# Shaping a nanobody to fit ComE

ComE is a competence protein from an unclassified Limnohabitans bacterium, and the sequence used here may be just one domain of it. The site was a partly acidic stretch of helix, together with neighboring loops and the end of another helix.

The target sequence: MLKKITAALLAFGFAGLTWAQHIDLNKATEVELDALKGVGPVLSKAVMDERKKAPFKDWEDATSRVKGLGPQKASSLSEQGVRVQGSAYNAKVANPKPAPAKN

The starting nanobody: QVQLQESGGGLVQAGGSLRLSCAASGSVSGFYYMGWYRQAPGKEREQVAGILGGRHTTYADSVKGRFTISRDNDTVYLQMNSLKPEDTAVYYCAATALAGSLENLRPDYWGQGTQVTVSS

The predicted pose of the binder on its target:
Amino acid sequence: MLKKITAALLAFGFAGLTWAQHIDLNKATEVELDALKGVGPVLSKAVMDERKKAPFKDWEDATSRVKGLGPQKASSLSEQGVRVQGSAYNAKVANPKPAPAKN
Amino acid sequence: QVQLQESGGGLVQAGGSLRLSCAASGSVSGFYYMGWYRQAPGKEREQVAGILGGRHTTYADSVKGRFTISRDNDTVYLQMNSLKPEDTAVYYCAATALAGSLENLRPDYWGQGTQVTVSS
């Protein structure tokens, strides 16, 4: 018998109650950004520098202004819990047509 | 179905050392945050140490200079040196998979706890 189940079962909305915190690109500290997979000091500083000029309006704004923040990186960060103005990255809306090959 | 499992607890004399380990099992990898917490009888659970990503560490004032958190992928360690009787508690490993605000950080996953007892 699992004696500790009672406390866990009292949180009954387990699947519907998410503790998953989201960080917003407009509010995250440099430390919080630097801890993300695929974000090193160069990218985190680039985010902070561009944010200083103006808050990001959406993911399209962020990806266009921040060097090193392309569609694949944006998708990865959104999967890790990063938002812009509360919205997750949607590759269909932000980049609805495949970009022509440049190489 | 992530599970965290602590090991390395036990009975030790004051001034001694212990090393706690916590390994994750399941399909999740790359936790955003891992940390150690402790709870003595009749007291609130408190953060002892935390590591954000793979490099940013924090410590409770009461353990600073004596405890060291470190991490290797999904395994987190706590090296506890110069142990005192007041370090006696159940120690819990905890982790957060998704990024979140440090002010509101609440671990998604908790271990079962391992007893650390420091005798005088």

All structures and outcomes here were computed, and none was measured in an experiment. Residues are numbered sequentially along each chain, without an antibody numbering scheme.

At the start, the nanobody's Tyr32, in CDR1, hydrogen-bonded to the backbone of the target's Glu32. In CDR2, Arg55 formed a salt bridge with the target's Asp34, while Leu52 and His56 lay against target Val31. In CDR3, Leu98 and Ala99 met target Gln80, and Leu102 met target Glu32. Each candidate was made from the baseline, the best design so far, and compared with it.

## The middle of CDR3

Changing glycine 100 to proline and asparagine 104 to serine ranked worse. Gly100 had grazed the target's Gln21, His22, Ile23 and Glu32, while Asn104 had no stable contact. The candidate could not be placed on the target with confidence. Proline may have constrained the loop awkwardly, but the two changes could not be separated.

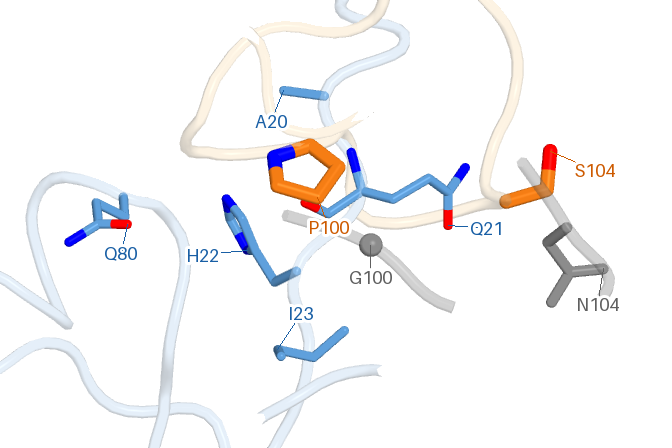
Glycine 100 to proline and asparagine 104 to serine, laid onto the earlier pose near target Gln21, His22 and Ile23, with old side chains gray, new ones orange and target residues blue. Here and below, any dashes link polar atoms that lie close in one sampled model; only those that persist from model to model count as bonds in the text.

Changing glycine 100 to valine was predicted to strengthen binding. Valine itself only brushed the target's Gln21, Ile23 and Glu32, but the pose shifted and the nanobody's Asn104 gained a hydrogen bond to Gln21. A branched side chain allows fewer backbone shapes than glycine, so it may have steadied the loop. Val100 joined the baseline.

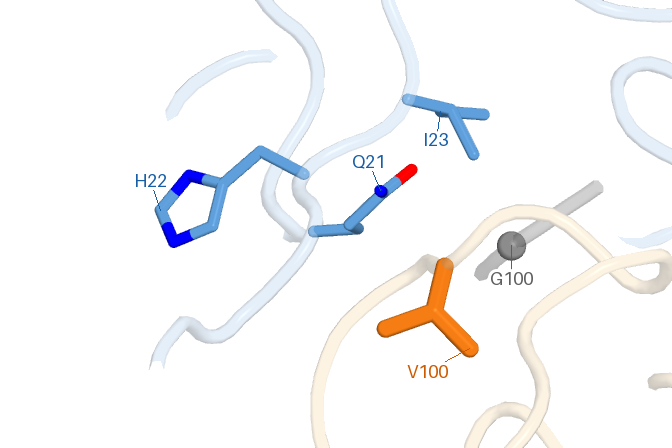
Glycine 100 to valine, with target Gln21, His22 and Ile23.

## CDR1 and the loops beside it

A candidate with glycine 30 to tyrosine and glutamate 103 to proline outperformed the baseline in silico. Gly30 had made no lasting contact, whereas Tyr30 hydrogen-bonded to the backbone of the target's Ala35 and rested against Leu36 and Lys37. Tyrosine suits such a spot, offering a ring for nonpolar surfaces and a hydroxyl for exposed backbone.

Position 103 had no regular contact before or after, though proline could have stiffened CDR3. In the shifted pose, the nanobody's His56 gained a hydrogen bond to target Asp34, and Ser101 gained a backbone hydrogen bond with target Gln21. Both changes were kept, with the credit undivided.

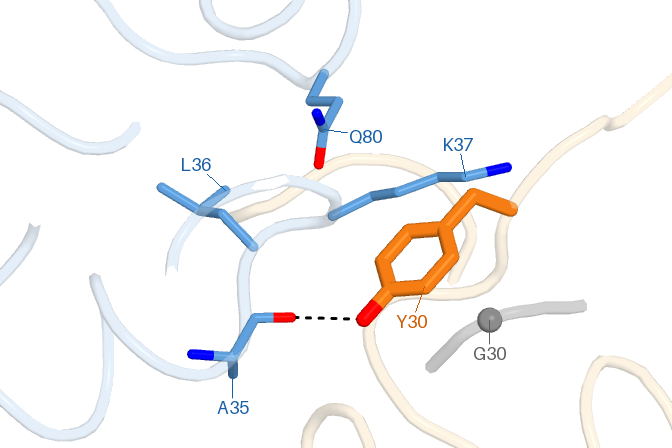
Glycine 30 to tyrosine, with target Ala35, Leu36, Lys37 and Gln80.

Glycine 50 to alanine, combined with leucine 102 to arginine, ranked far worse. Position 50, in CDR2, stayed clear of the target. Leu102 had pressed against the target's Glu32 and hydrogen-bonded to it through the backbone, but arginine hardly reached that residue despite their opposite charges. The nanobody's Asn104 also lost its packing on target Gln21. Leucine's fit may have mattered more than charge, although Ala50 could have contributed.

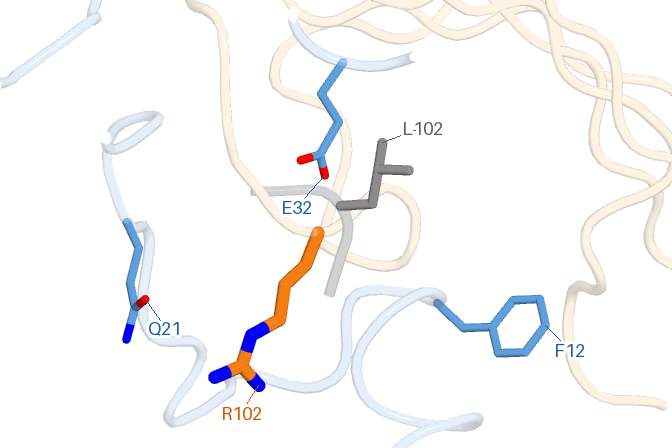
Leucine 102 to arginine, with target Phe12, Gln21 and Glu32.

Changing tyrosine 30 to tryptophan and valine 100 to alanine was expected to hurt greatly. Tyr30 had held the target's Ala35 to Lys37, and Val100 by then lay against target Gln21. No reliable pose emerged for the candidate. Tryptophan is bulkier and lacks the hydroxyl, while alanine lacks valine's branches, so either could have been responsible.

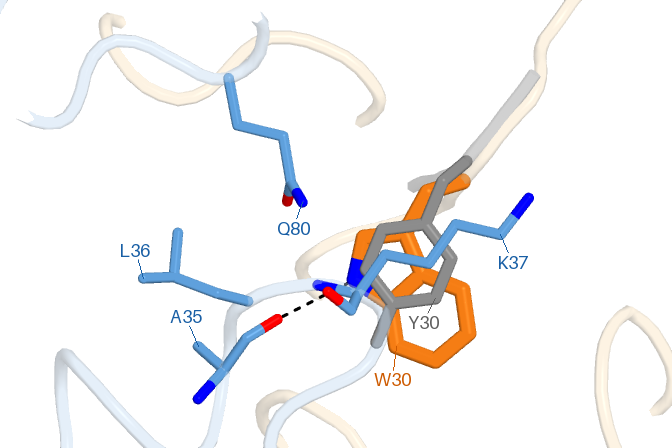
Tyrosine 30 to tryptophan, with target Ala35, Leu36, Lys37 and Gln80.

Alanine 99 to glycine with arginine 106 to leucine, both in CDR3, was far inferior by the score. Ala99 had packed against the target's Ile23 and shared a backbone hydrogen bond with Gln80; glycine merely skimmed target Gln21. Arg106 had rested on target Leu9, and leucine only grazed Trp19.

The nanobody moved, picking up contacts with the target's Phe14, Trp19 and Ile23 while Leu98, Val100 and Ser101 lost their earlier ones. Glycine may have loosened the loop, but its effect was not isolated.

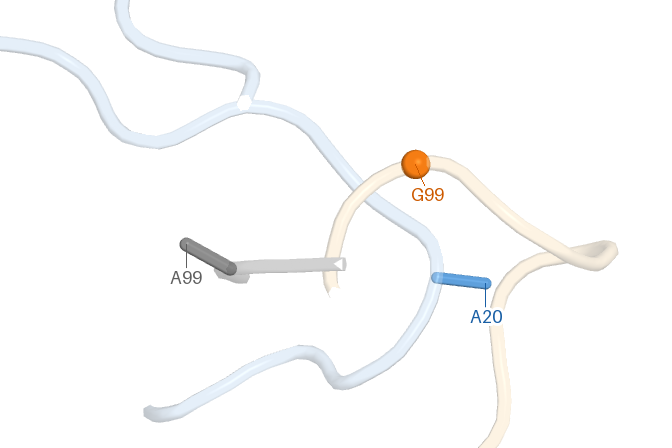
Alanine 99 to glycine near target Ala20, with the old binder laid onto the new pose.

## CDR2 and its surroundings

On its own, glycine 53 to tyrosine underperformed in silico. Gly53 had scarcely met the target's Ala35, and tyrosine packed against both Ala35 and Lys37. However, the pose shifted: the nanobody's Tyr30 left target Leu36 and engaged Gln80, and His56 lost its hydrogen bond to target Asp34. The new packing apparently did not make up for the disturbance.

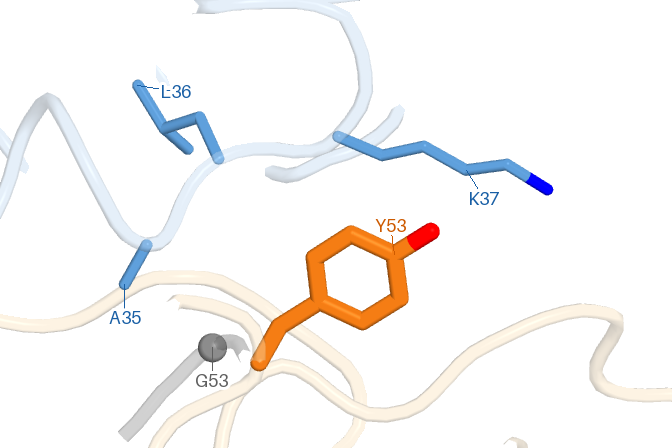
Glycine 53 to tyrosine, with target Ala35, Leu36 and Lys37.

Changing arginine 55 to tyrosine and valine 100 to threonine was predicted to weaken binding. Uncharged tyrosine could not replace the salt bridge to the target's Asp34 and made only glancing contact. Threonine, shaped like valine but more polar, brushed target Ala20, Gln21 and Ile23 where valine had packed on Gln21. The nanobody's Ser101 and Asn104 also lost their hold on Gln21. Either change could explain the decline.

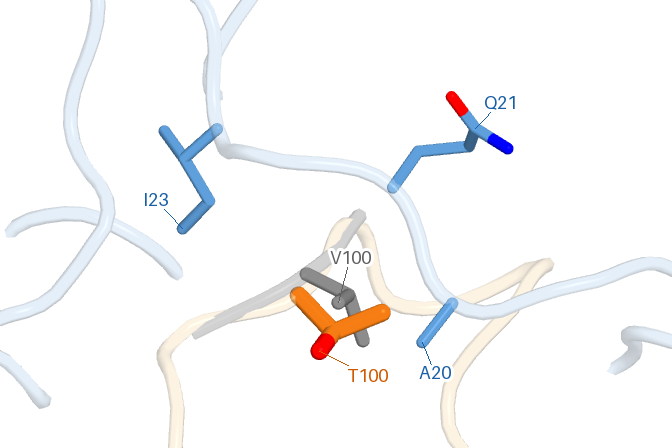
Valine 100 to threonine, with target Ala20, Gln21 and Ile23.

Tyrosine 59 to histidine ranked about the same as the baseline. Neither residue, at this far end of CDR2, made a consistent target contact, although the pose shifted.

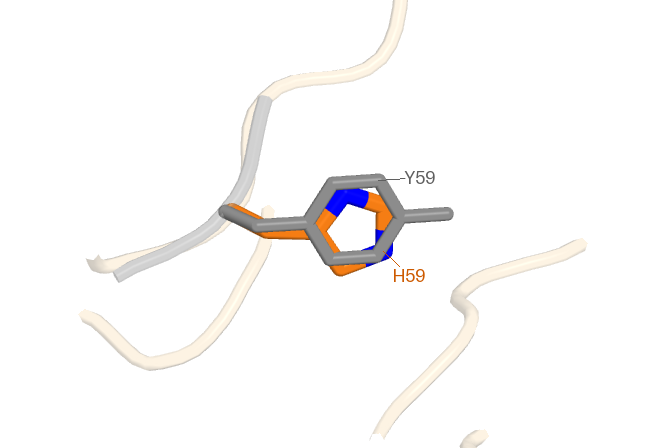
Tyrosine 59 to histidine, with no target residue close enough to draw.

Tyrosine 59 to tryptophan was expected to make little difference. The pose moved again, but the larger ring found no stable partner, suggesting that this position lay outside the working interface. Tyr59 stayed.

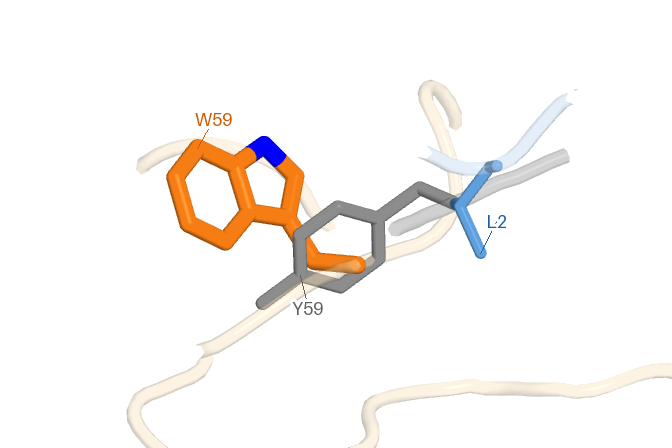
Tyrosine 59 to tryptophan, with target Leu2.

## Where CDR3 meets the target's loops

Threonine 96 to asparagine, together with leucine 98 to arginine, was inferior by the score. Position 96 had no persistent contact in either form. Leu98 had leaned on the target's Gln80, while arginine hydrogen-bonded to target His22 and came close to the like charge of target Arg83. The nanobody's Leu52 gained packing on target Val31 and Glu32, but Tyr30 lost target Leu36. Charge repulsion was a plausible cost, though Asn96 could not be ruled out.

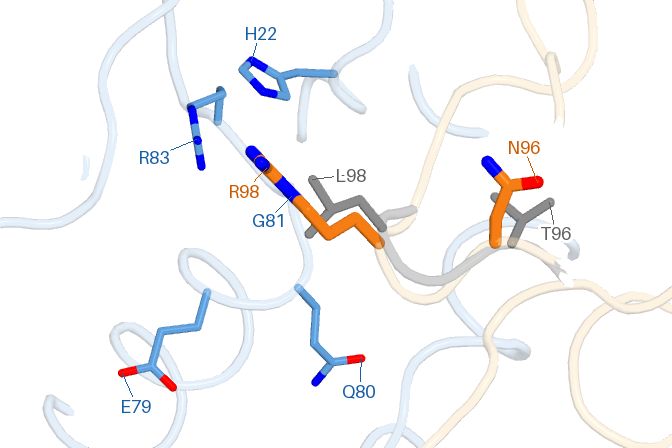
Leucine 98 to arginine and threonine 96 to asparagine, with target His22, Glu79, Gln80, Gly81 and Arg83.

Changing glycine 54 to arginine and serine 101 to proline ranked better. Position 54, in CDR2, had no steady partner before or after. Ser101 had shared a backbone hydrogen bond with the target's Gln21; in the shifted pose, proline instead nestled against target His22 and Ile23. Its rigid, nonpolar ring may have suited that surface while holding the loop in shape. Arg54 might also have contributed, and both changes entered the baseline.

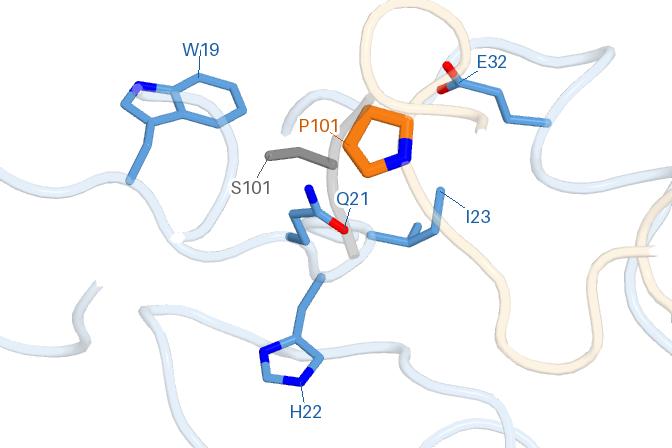
Serine 101 to proline, with target Trp19, Gln21, His22, Ile23 and Glu32.

## Around the target's Ala35 and Ile23

A candidate carrying glycine 53 to valine and valine 100 to lysine underperformed by a wide margin in silico. Both positions kept their faint contacts, 53 with the target's Ala35 and 100 with its Gln21 and Ile23. The nanobody's Tyr30 exchanged packing on target Leu36 for a hydrogen bond to the backbone of Lys37. These small differences did not explain so large a drop.

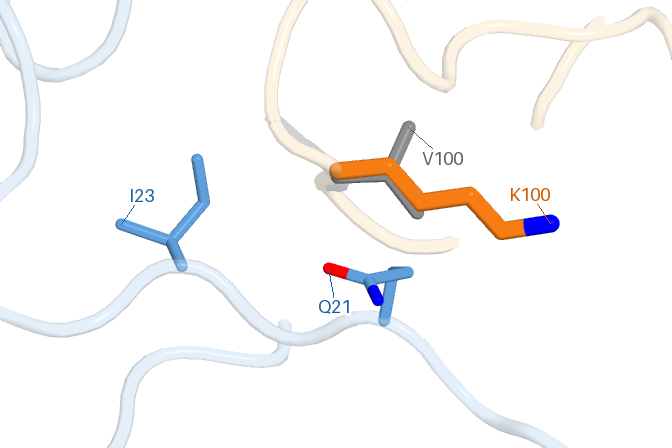
Valine 100 to lysine, with target Gln21 and Ile23.

Glycine 53 to serine alone was predicted to weaken binding sharply. Serine packed on the target's Ala35, which glycine had only skimmed, and the pose shifted. Every candidate with a side chain at 53 had now lost ground, even with one this small. The loop may have needed a backbone shape that glycine adopts most easily.

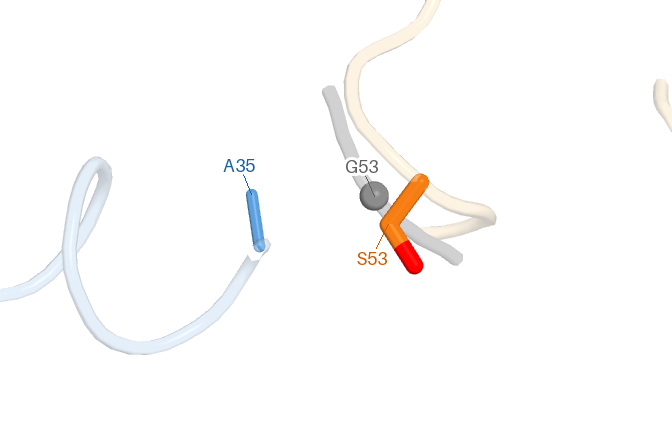
Glycine 53 to serine, with target Ala35.

Alanine 99 to tryptophan ranked far worse. The large ring reached the target's Ile23, Glu32 and Leu36, but the backbone hydrogen bond with Gln80 disappeared. The nanobody's Tyr32 also lost its bond to target Glu32, and Pro101 left target His22 and Ile23. Tryptophan seemed to have crowded out the contacts around it.

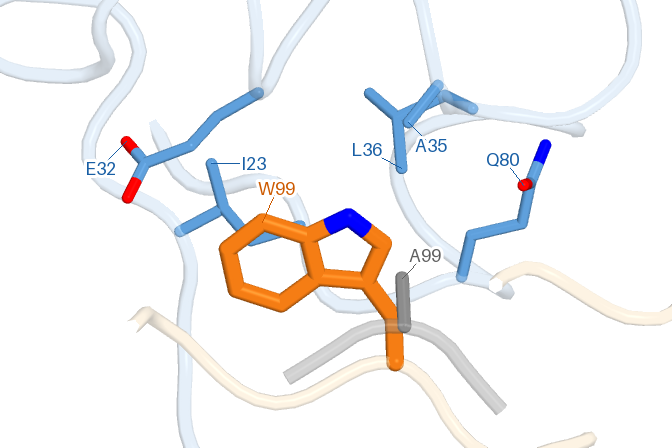
Alanine 99 to tryptophan, with target Ile23, Glu32, Ala35, Leu36 and Gln80 and the old binder laid onto the new pose.

Changing the nanobody's tyrosine 32 to leucine was expected to hurt badly. Tyrosine had hydrogen-bonded to the backbone of the target's Glu32 and packed against Glu32, Ala35 and Leu36. Leucine kept only Ala35, and the nanobody's Pro101 slipped off target His22. A shorter side chain without a hydroxyl apparently could not span this patch.

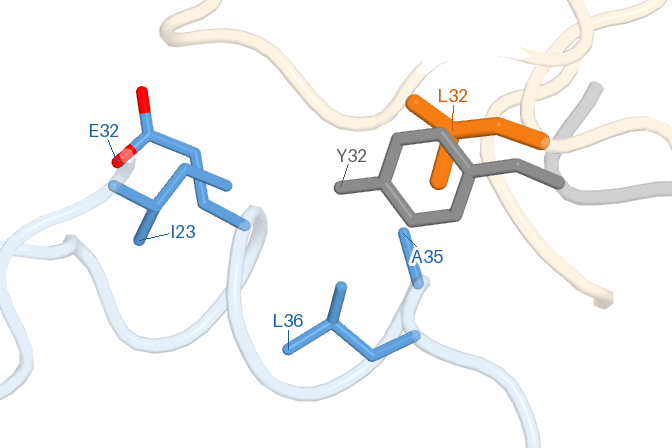
Tyrosine 32 to leucine, with target Ile23, Glu32, Ala35 and Leu36.

Valine 100 to isoleucine was about level by the score. In a shifted pose, isoleucine packed on the target's Gln21, where valine had lightly touched Gln21 and Ile23. Both are branched and nonpolar, which may explain the tie. Val100 remained.

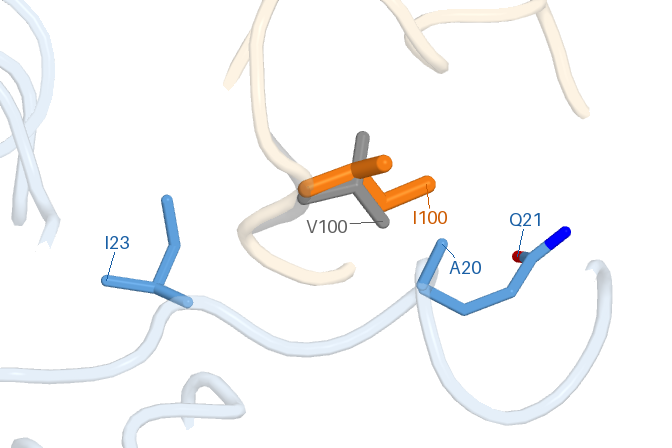
Valine 100 to isoleucine, with target Ala20, Gln21 and Ile23.

## The whole interface

The best design carried Tyr30, Arg54, Val100, Pro101 and Pro103. It ranked far better than the start, and its interface was predicted with confidence.

Its sequence: QVQLQESGGGLVQAGGSLRLSCAASGSVSYFYYMGWYRQAPGKEREQVAGILGRRHTTYADSVKGRFTISRDNDTVYLQMNSLKPEDTAVYYCAATALAVPLPNLRPDYWGQGTQVTVSS

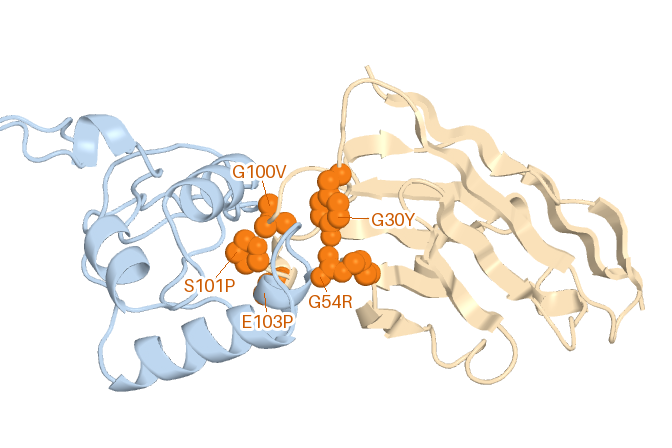
The final complex, with the target pale blue, the nanobody pale orange and the side chains that differ from the start as orange spheres.

The predictions favored tyrosines at nanobody positions 30 and 32, where they could hydrogen-bond to the target's backbone and cover its Ala35 and Leu36. The target's Asp34 was well served by positive Arg55 and hydrogen-bonding His56, with Leu52 nearby on target Ala35. In CDR3, the favored pattern was largely nonpolar: Leu98 and a small Ala99 at target Gln80, valine or isoleucine at 100, Pro101 against target His22 and Ile23, and Leu102 on target Glu32. Position 59 accepted each ring tried.

The predictions argued against any side chain tried at 53, a bulky residue at 99 and leucine in place of Tyr32. Less certainly, since these came in pairs of changes, they disfavored positive charges at 98, 100 and 102 and the loss of Arg55. Added contacts were not worth having when they displaced the ones that already held the loops to the target.